Shaping a nanobody against a ferric uptake regulator

The starting design is a nanobody that sits across helices and nearby strands of the ferric uptake regulation protein from Alcanivoracaceae. All structures and outcomes here are computed predictions, untested by experiment.

Target sequence: MADNREAQLDIAQRRCEARGLRLTPQRRQVMALLLGHEAPVSAYDLLDELQREHQPGAKPPTIYRALDFLVSAGLAHRLASTNRYLACDHLACDHGHEAGTLFLVCDECGVVREAPMDSPLRRQLNRSLDREGFHADAQPLEMHGRCDRCG

Starting design: QVQLVESGGGLVQAGGSLRLSCAASGLTGGIELMGWFRQAPGKEREFVAAINWDGRTYYADSVKGRFTISRDNSKNTQYLQMNSLKPEDTAVYYCAAFVFPRSGSGGLTEYWGQGTQVTVSS

The two are predicted to dock like this:
């Protein structure tokens, strides 16, 4: 458990360094907190954790700035529908996450999975949107439902 | 153009009250967090109070119980009610807004006001 989290943090550190980004100790601490959650977590709940476990003096801008960095660096995702955050499932992947990613959100247990949308499906979706005169942004789609465990 | 304009600062005797207002214009995205910071001469800017999009509030320890932050979403305006003011509260107070753009291509953007002076005389 702790060894896997530390390995994931080391991967995140190397990815930042390779891209000229700085994963500061505070950003690393926030990443570590995210990695401890299976379900997406709010910025305020992460701030409370950060204050309890590492930095009693941490303030709201601190957590939002750290989360913004982690998302922009591809280490975390923000679920726009709920303003909650989760660590990226594929930290070891050589590719950054591309447009066409699906977030599969279980509304019962809160588990979120990243799934690829293959090219034929993406093209069909884009054709439907073109018929409506709409051009979607390249952001991941959020699909809400129930996972197999919840039924 | 996004602009944050503070008002309500001034001179007040210790123990008095002031209410700061921050009016935001030109916002096109979702406001994640709104807040107040202050900076006394020769000191670093420090956090005072904040309110997130769902209404949860946060305060610096030095102002808890004396300051209250609130927001009127219909007017994109936030307020800081400052009671029981102390000379230590003397500073330039800055309004801030943390916003995600609706375009989806940008990250969190920080907007800052120009500041309003609060002076508390002993």
């Amino acid at each position: 458990m702790a060894d896997n989290r530390e390995a994931q943090l080391d991967i995140a550190q190397r990815r930042c360094e390779a891209r000229g980004l700085r994963l500061t100790p505070q950003r690393r601490q926030v990443m570590a907190l995210l990695l401890g959650h299976e379900a997406p977590v709010s910025a305020y709940d992460l701030l409370d954790e950060l204050q309890r476990e590492h930095q009693p003096g941490a303030k709201p801008p601190t957590i939002y700035r750290a989360l913004d960095f982690l998302v922009s660096a591809g280490l975390a995702h923000r679920l726009a529908s709920t303003n909650r955050y989760l660590a990226c499932d594929h930290l070891a992947c050589d590719h950054g996450h591309e447009a066409g990613t699906l977030f599969l959100v279980c509304d019962e247990c809160g588990v979120v999975r990243e799934a690829p949308m293959d090219s034929p499906l993406r093209r069909q979706l884009n054709r439907s949107l073109d018929r409506e005169g709409f051009h979607a942004d390249a952001q991941p789609l959020e699909m809400h439902g129930r996972c197999d465990r919840c039924g | 153009q996004v602009q944050l304009v503070e008002s309500g600062g001034g001179l007040v005797q210790a123990g008095g009250s002031l209410r700061l207002s921050c009016a935001a214009s030109g916002l096109t995205g979702g406001i994640e967090l709104m807040g107040w910071f202050r900076q006394a001469p020769g000191k670093e800017r420090e956090f005072v109070a904040a309110i997130n999009w769902d209404g949860r509030t946060y305060y610096a320890d030095s102002v808890k119980g004396r300051f209250t932050i609130s927001r009127d979403n219909s007017k994109n305006t936030q307020y800081l009610q400052m009671n029981s003011l102390k000379p230590e509260d003397t500073a330039v107070y800055y309004c801030a807004a943390f916003v995600f753009p609706r375009s989806g291509s940008g990250g969190l953007t920080e907007y800052w006001g120009q500041g309003t002076q609060v002076t508390v005389s002993s």

Numbering runs sequentially along each chain, without an antibody scheme. Binder residues E32 and L33 in CDR1, F37 and F47 in the framework, and F98 in CDR3 cover a patch around target P60, P61 and Y64. CDR2 gathers around target Y44, while CDR3 also reaches target R65, D68, R78 and Q139. Each mutant is made from and compared with the reference, the best design so far, which is initially the starting design.

Problem: Do I51M and F98I together reduce the binder's affinity for the target?

Solution: Yes, predicted affinity decreases. In the reference, I51 in CDR2 only grazes target Y44, whereas binder F98 rests on target P61. The mutant has no reliable pose. Losing a ring that suits proline may matter, but the mutations are not tested separately.

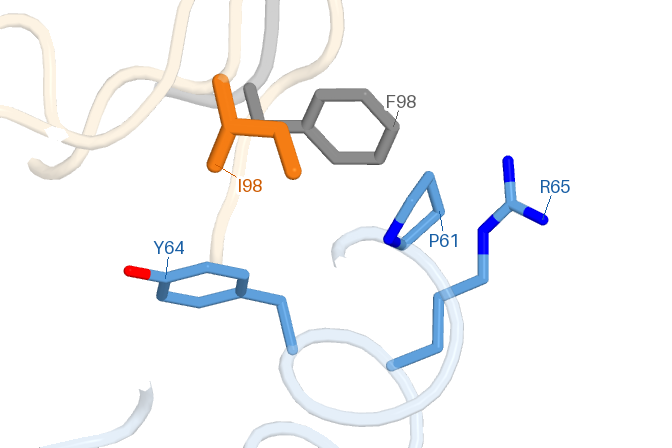
F98I beside target P61, Y64 and R65, with the old side chain gray, the new one orange and target residues blue. Only one of the repeated predictions is pictured each time, with dashes for its possible hydrogen bonds; a bond that most other predictions lack is treated as absent in the text.

Problem: What would you expect if E32Y were applied to the binder?

Solution: Expect weaker binding. The CDR1 glutamate lies against target Y64 and N83. With tyrosine there, the binder cannot be placed with confidence, so no new contacts explain the loss.

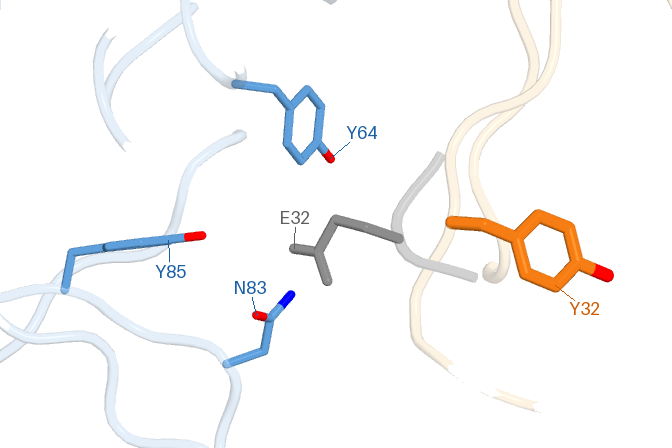
E32Y near target Y64, N83 and Y85.

Problem: Does G104H in CDR3 lower affinity?

Solution: No, it leaves predicted affinity about as it is. The glycine's backbone hydrogen bond to target Q139 gives way to histidine packing against target D137, apparently an even trade. The mutation is not kept.

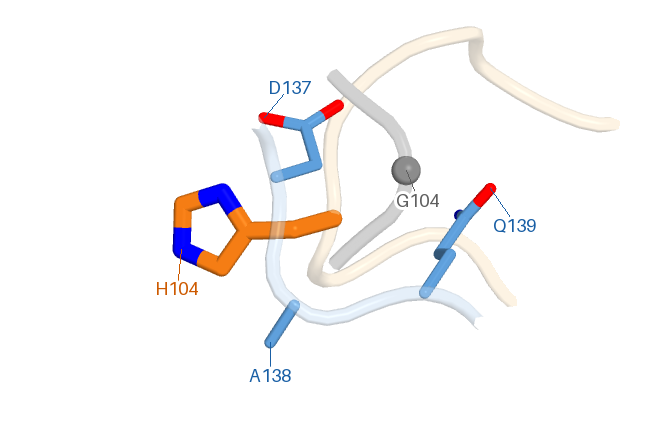
G104H near target D137, A138 and Q139.

Problem: After the R56L and F100E mutations, does binding go down?

Solution: Yes, modelled binding goes down. In the reference, R56 in CDR2 leans on target Y44 and forms a salt bridge with target D45, while F100 in CDR3 lies against target R78. Leucine cannot make that bridge, and glutamate offers less nonpolar surface. Either could contribute, but the mutant's placement is too uncertain to tell.

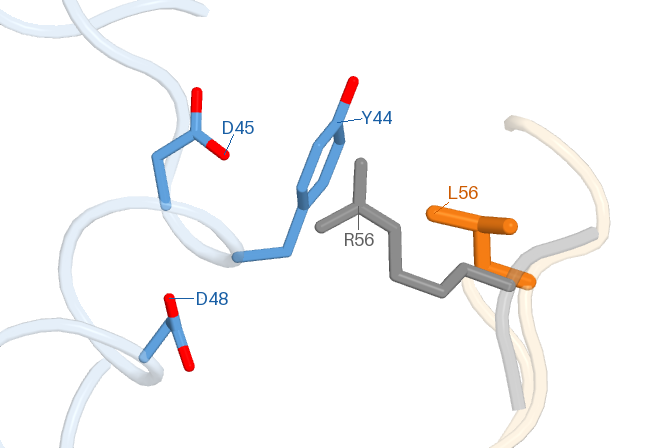
R56L near target Y44, D45 and D48.

Problem: If the reference acquires F100K and E110Y, both in CDR3, which way does binding move?

Solution: Sharply downward, the prediction says. Lysine brings a positive charge to where phenylalanine meets target R78, and tyrosine removes the acid that pairs with target R65. No dependable pose emerges, so a poor charge match with these arginines is only an inference.

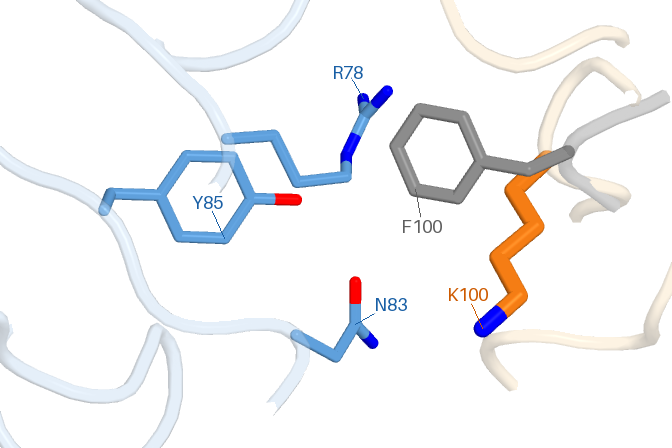
F100K near target R78, N83 and Y85.

Problem: Does L108K reduce the binder's affinity?

Solution: Yes, computed affinity decreases. This CDR3 leucine nestles against target Y64 and D68, and its backbone hydrogen bonds to the latter. Lysine might seem a natural partner for the aspartate, yet the mutant finds no convincing pose, suggesting that the site needs nonpolar packing.

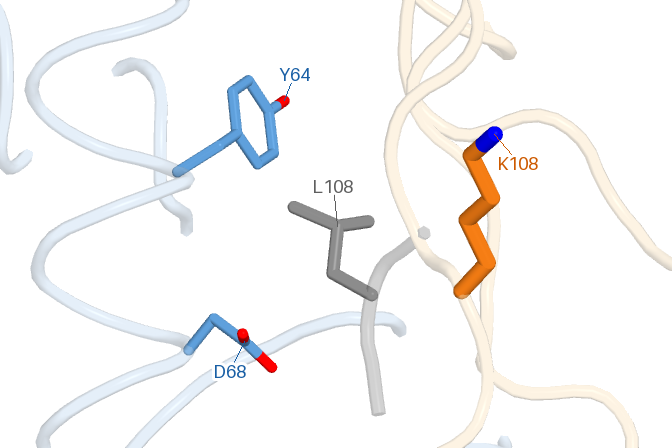
L108K, with the mutant laid onto the earlier design's pose, near target Y64 and D68.

Problem: What would you expect from E32W in CDR1 together with N52F in CDR2?

Solution: Expect roughly unchanged binding. Binder W32 keeps the contact with target N83 but loses target Y64. Binder F52 gives up a backbone hydrogen bond to target Y44 and spreads over target A43, Y44, P60 and Y64. Gains and losses seem to cancel, and the reference stays.

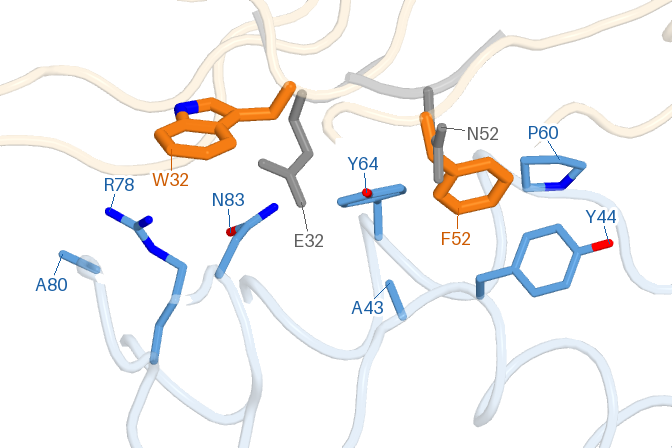
N52F and E32W among target A43, Y44, P60, Y64 and N83.

Problem: Does pairing N52H with E110R lower affinity?

Solution: Yes, it greatly reduces predicted affinity, leaving no trustworthy pose. Histidine replaces an asparagine that sits against target Y44, and arginine reverses the charge facing target R65. Both mutants that remove binder E110 fare very poorly, which points to its salt bridge, although each carries another mutation.

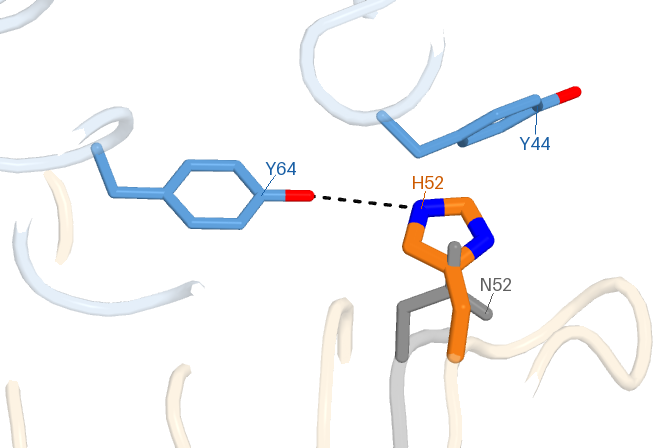
N52H near target Y44 and Y64.

Problem: After Y58W in CDR2, does binding go down?

Solution: No, predicted binding goes up instead, and this mutant becomes the reference. Tryptophan keeps the tyrosine's packing with target Y44, L47 and P60 but drops its hydrogen bond to target D48. Elsewhere, binder E32 gains hydrogen bonds to target Y44, and binder R56 loses its bridge to target D45. The broader ring plausibly covers this nonpolar patch better.

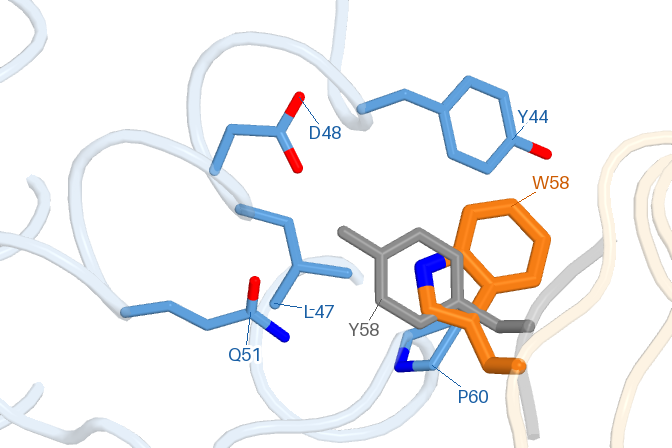
Y58W near target Y44, L47, D48 and P60.

Problem: If the reference acquires G30P and G107R, which way does binding move?

Solution: Upward in the prediction, and both mutations are carried forward. Position 30 in CDR1 has no lasting target contact before or after. In CDR3, G107 only brushes target D68, whereas arginine forms a salt bridge with it and rests on target S72. That pairing is the likelier cause, though proline could help by stiffening its loop.

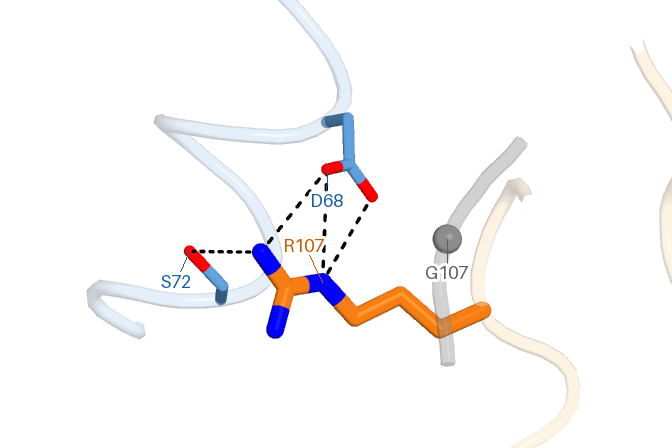
G107R near target D68 and S72.

Problem: Do W58T and F100E together reduce affinity?

Solution: Yes, modelled affinity falls steeply. Binder T58 hydrogen bonds to target Y44 and still touches target P60, but lacks the tryptophan's contact with target L47. Binder E100 adds a salt bridge with target R78. The new polar contacts apparently cannot make up for removing the aromatic side chains.

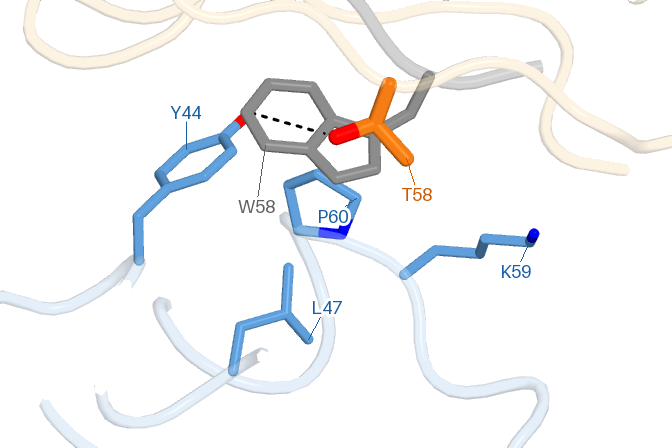
W58T near target Y44, L47 and P60.

Problem: What would you expect if F100L were applied to the binder?

Solution: Expect stronger binding, and the mutation joins the reference. Phenylalanine meets only target R78, while leucine fits against target Y64, R78 and N83. The backbones of binder P101 and S103 also gain hydrogen bonds to target R78. A smaller nonpolar side chain seems to let CDR3 settle more closely.

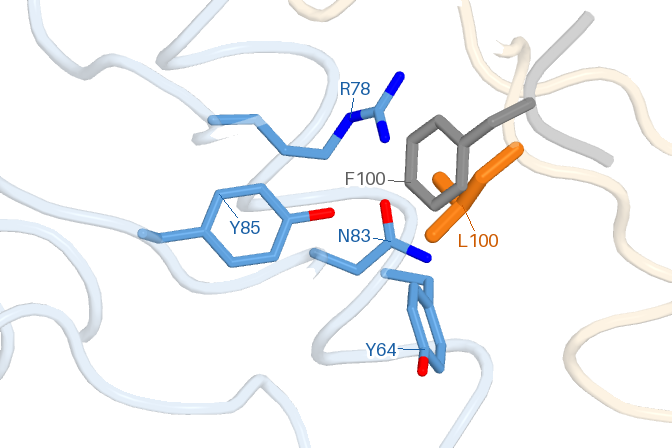
F100L near target Y64, R78 and N83.

Problem: Does L100Q lower affinity?

Solution: Yes, it reduces predicted affinity by a wide margin. Glutamine loses target Y64 and only skims target R78 and N83. Binder P101 and S103 also lose their backbone bonds to that arginine. Since glutamine is close to leucine in size, its polarity is the probable trouble.

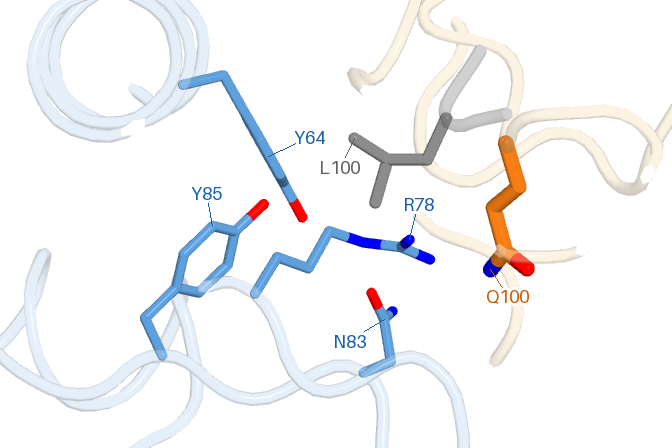
L100Q near target Y64, R78 and N83.

Problem: After P101D in CDR3, does binding go down?

Solution: Yes, computed binding goes down. Proline holds target R78 through packing and a backbone hydrogen bond, whereas aspartate makes no stable target contact despite its complementary charge. Binder L100 also slips off target Y64 and N83, suggesting that the rigid proline shapes the loop.

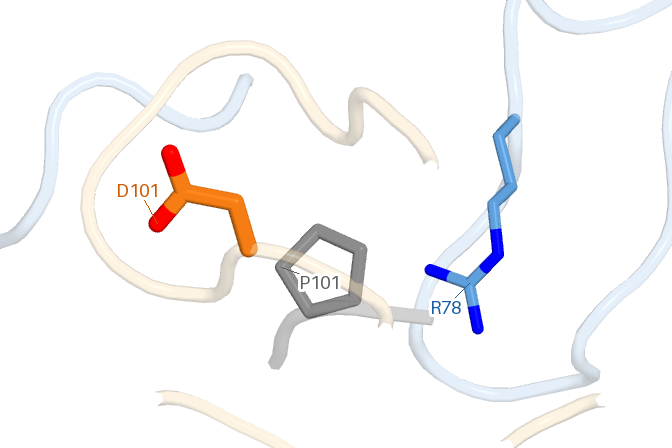
P101D near target R78.

Problem: If the reference acquires S103L in CDR3, which way does binding move?

Solution: Downward, according to the prediction. Serine hydrogen bonds to target Q139 and, through its backbone, to target R78. Leucine keeps neither bond and finds no steady partner. This spot appears to suit a small polar residue.

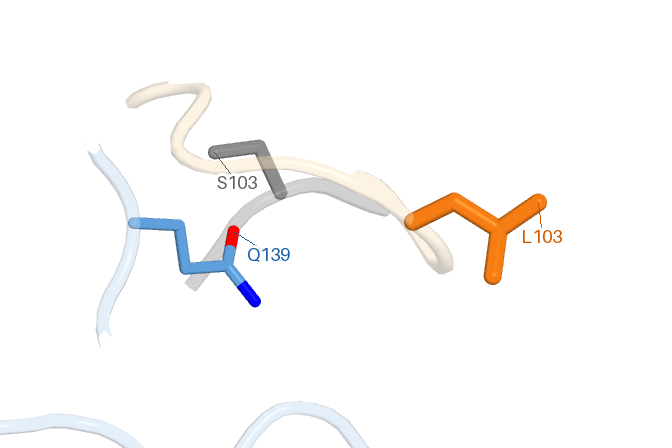
S103L near target Q139.

Problem: Do E32D and R102S together reduce affinity?

Solution: No, predicted affinity seems steady, and neither mutation is kept. The shorter acid retains the backbone bond to target Y44 but loses the side-chain bonds to target Y44 and Y64. Binder L33 takes up packing against the latter, perhaps compensating. Position 102 in CDR3 hardly reaches target A80 with either residue.

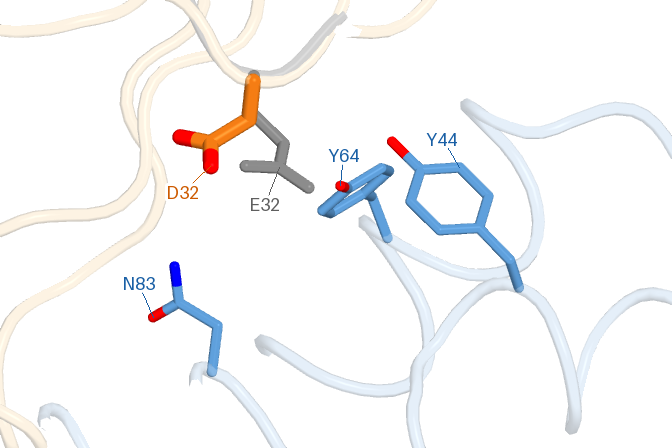
E32D near target Y44, Y64 and N83.

Problem: What would you expect from W58F combined with F98L?

Solution: Expect much weaker binding. Binder F58 still meets target Y44, L47 and P60, though with a smaller ring. Leucine at binder position 98 leaves target P61 and R65 for target Y64, and binder L33 and L108 lose packing with target P61 and Y64, respectively. The central patch seems to loosen, but neither mutation can be blamed alone.

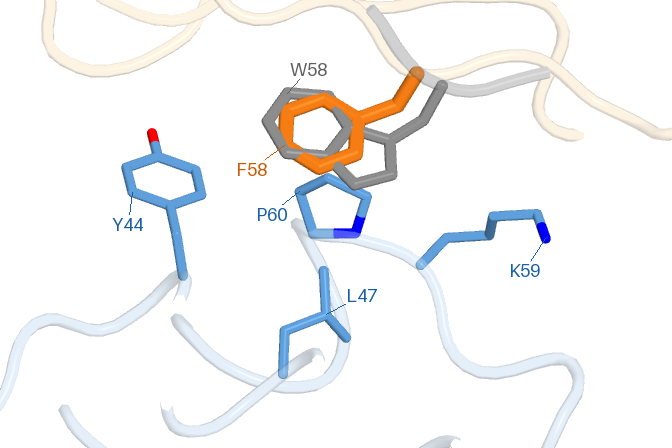
W58F near target Y44, L47 and P60.

Problem: Does P101E lower affinity?

Solution: Yes, it reduces modelled affinity. Like aspartate, glutamate gives up the proline's hold on target R78 and makes no lasting contact. Binder E32 pairs with that arginine instead, abandoning its hydrogen bonds to target Y44 and Y64. Loop shape again seems more valuable here than charge.

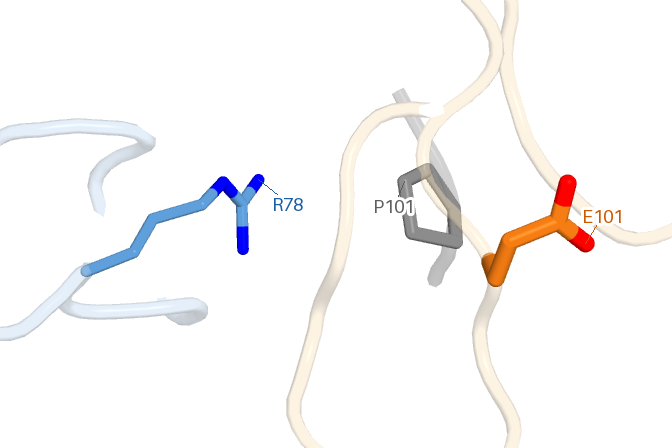
P101E near target R78.

The best design overall carries G30P, Y58W, F100L and G107R. It is predicted to bind far better than the starting design, with moderate confidence in the modelled interface.

Final design: QVQLVESGGGLVQAGGSLRLSCAASGLTGPIELMGWFRQAPGKEREFVAAINWDGRTWYADSVKGRFTISRDNSKNTQYLQMNSLKPEDTAVYYCAAFVLPRSGSGRLTEYWGQGTQVTVSS

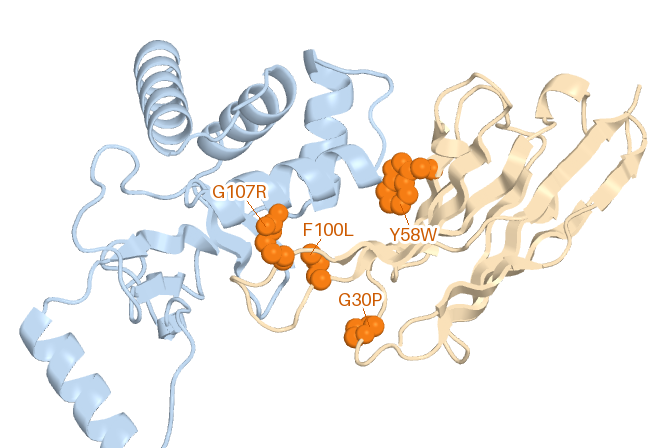
The whole final complex, with the target pale blue, the binder pale orange and side chains that differ from the start as orange spheres.

The predictions favor a binder that covers target Y44, L47, P60, P61 and Y64 with nonpolar side chains of suitable size. On the binder, that means a broad tryptophan at 58, leucines at 100 and 108, and probably phenylalanine at 98, supported by L33, F37 and F47. Around this core, they favor an acid at binder 110 facing target R65 and an arginine at binder 107 facing target D68, though both lessons rest on paired mutations. In CDR3, proline at 101 and a small polar serine at 103 maintain hydrogen bonds to target R78 and Q139, while binder positions 102 and 104 appear more tolerant.

The predictions argue against polar or charged residues at binder 100, acids at 101, leucine at 103, lysine at 108 and tyrosine at 32, and less directly against shrinking 58 or 98. A nearby opposite charge is not enough reason to mutate: on this target, added charge looks useful when it leaves the existing packing and loop shape intact.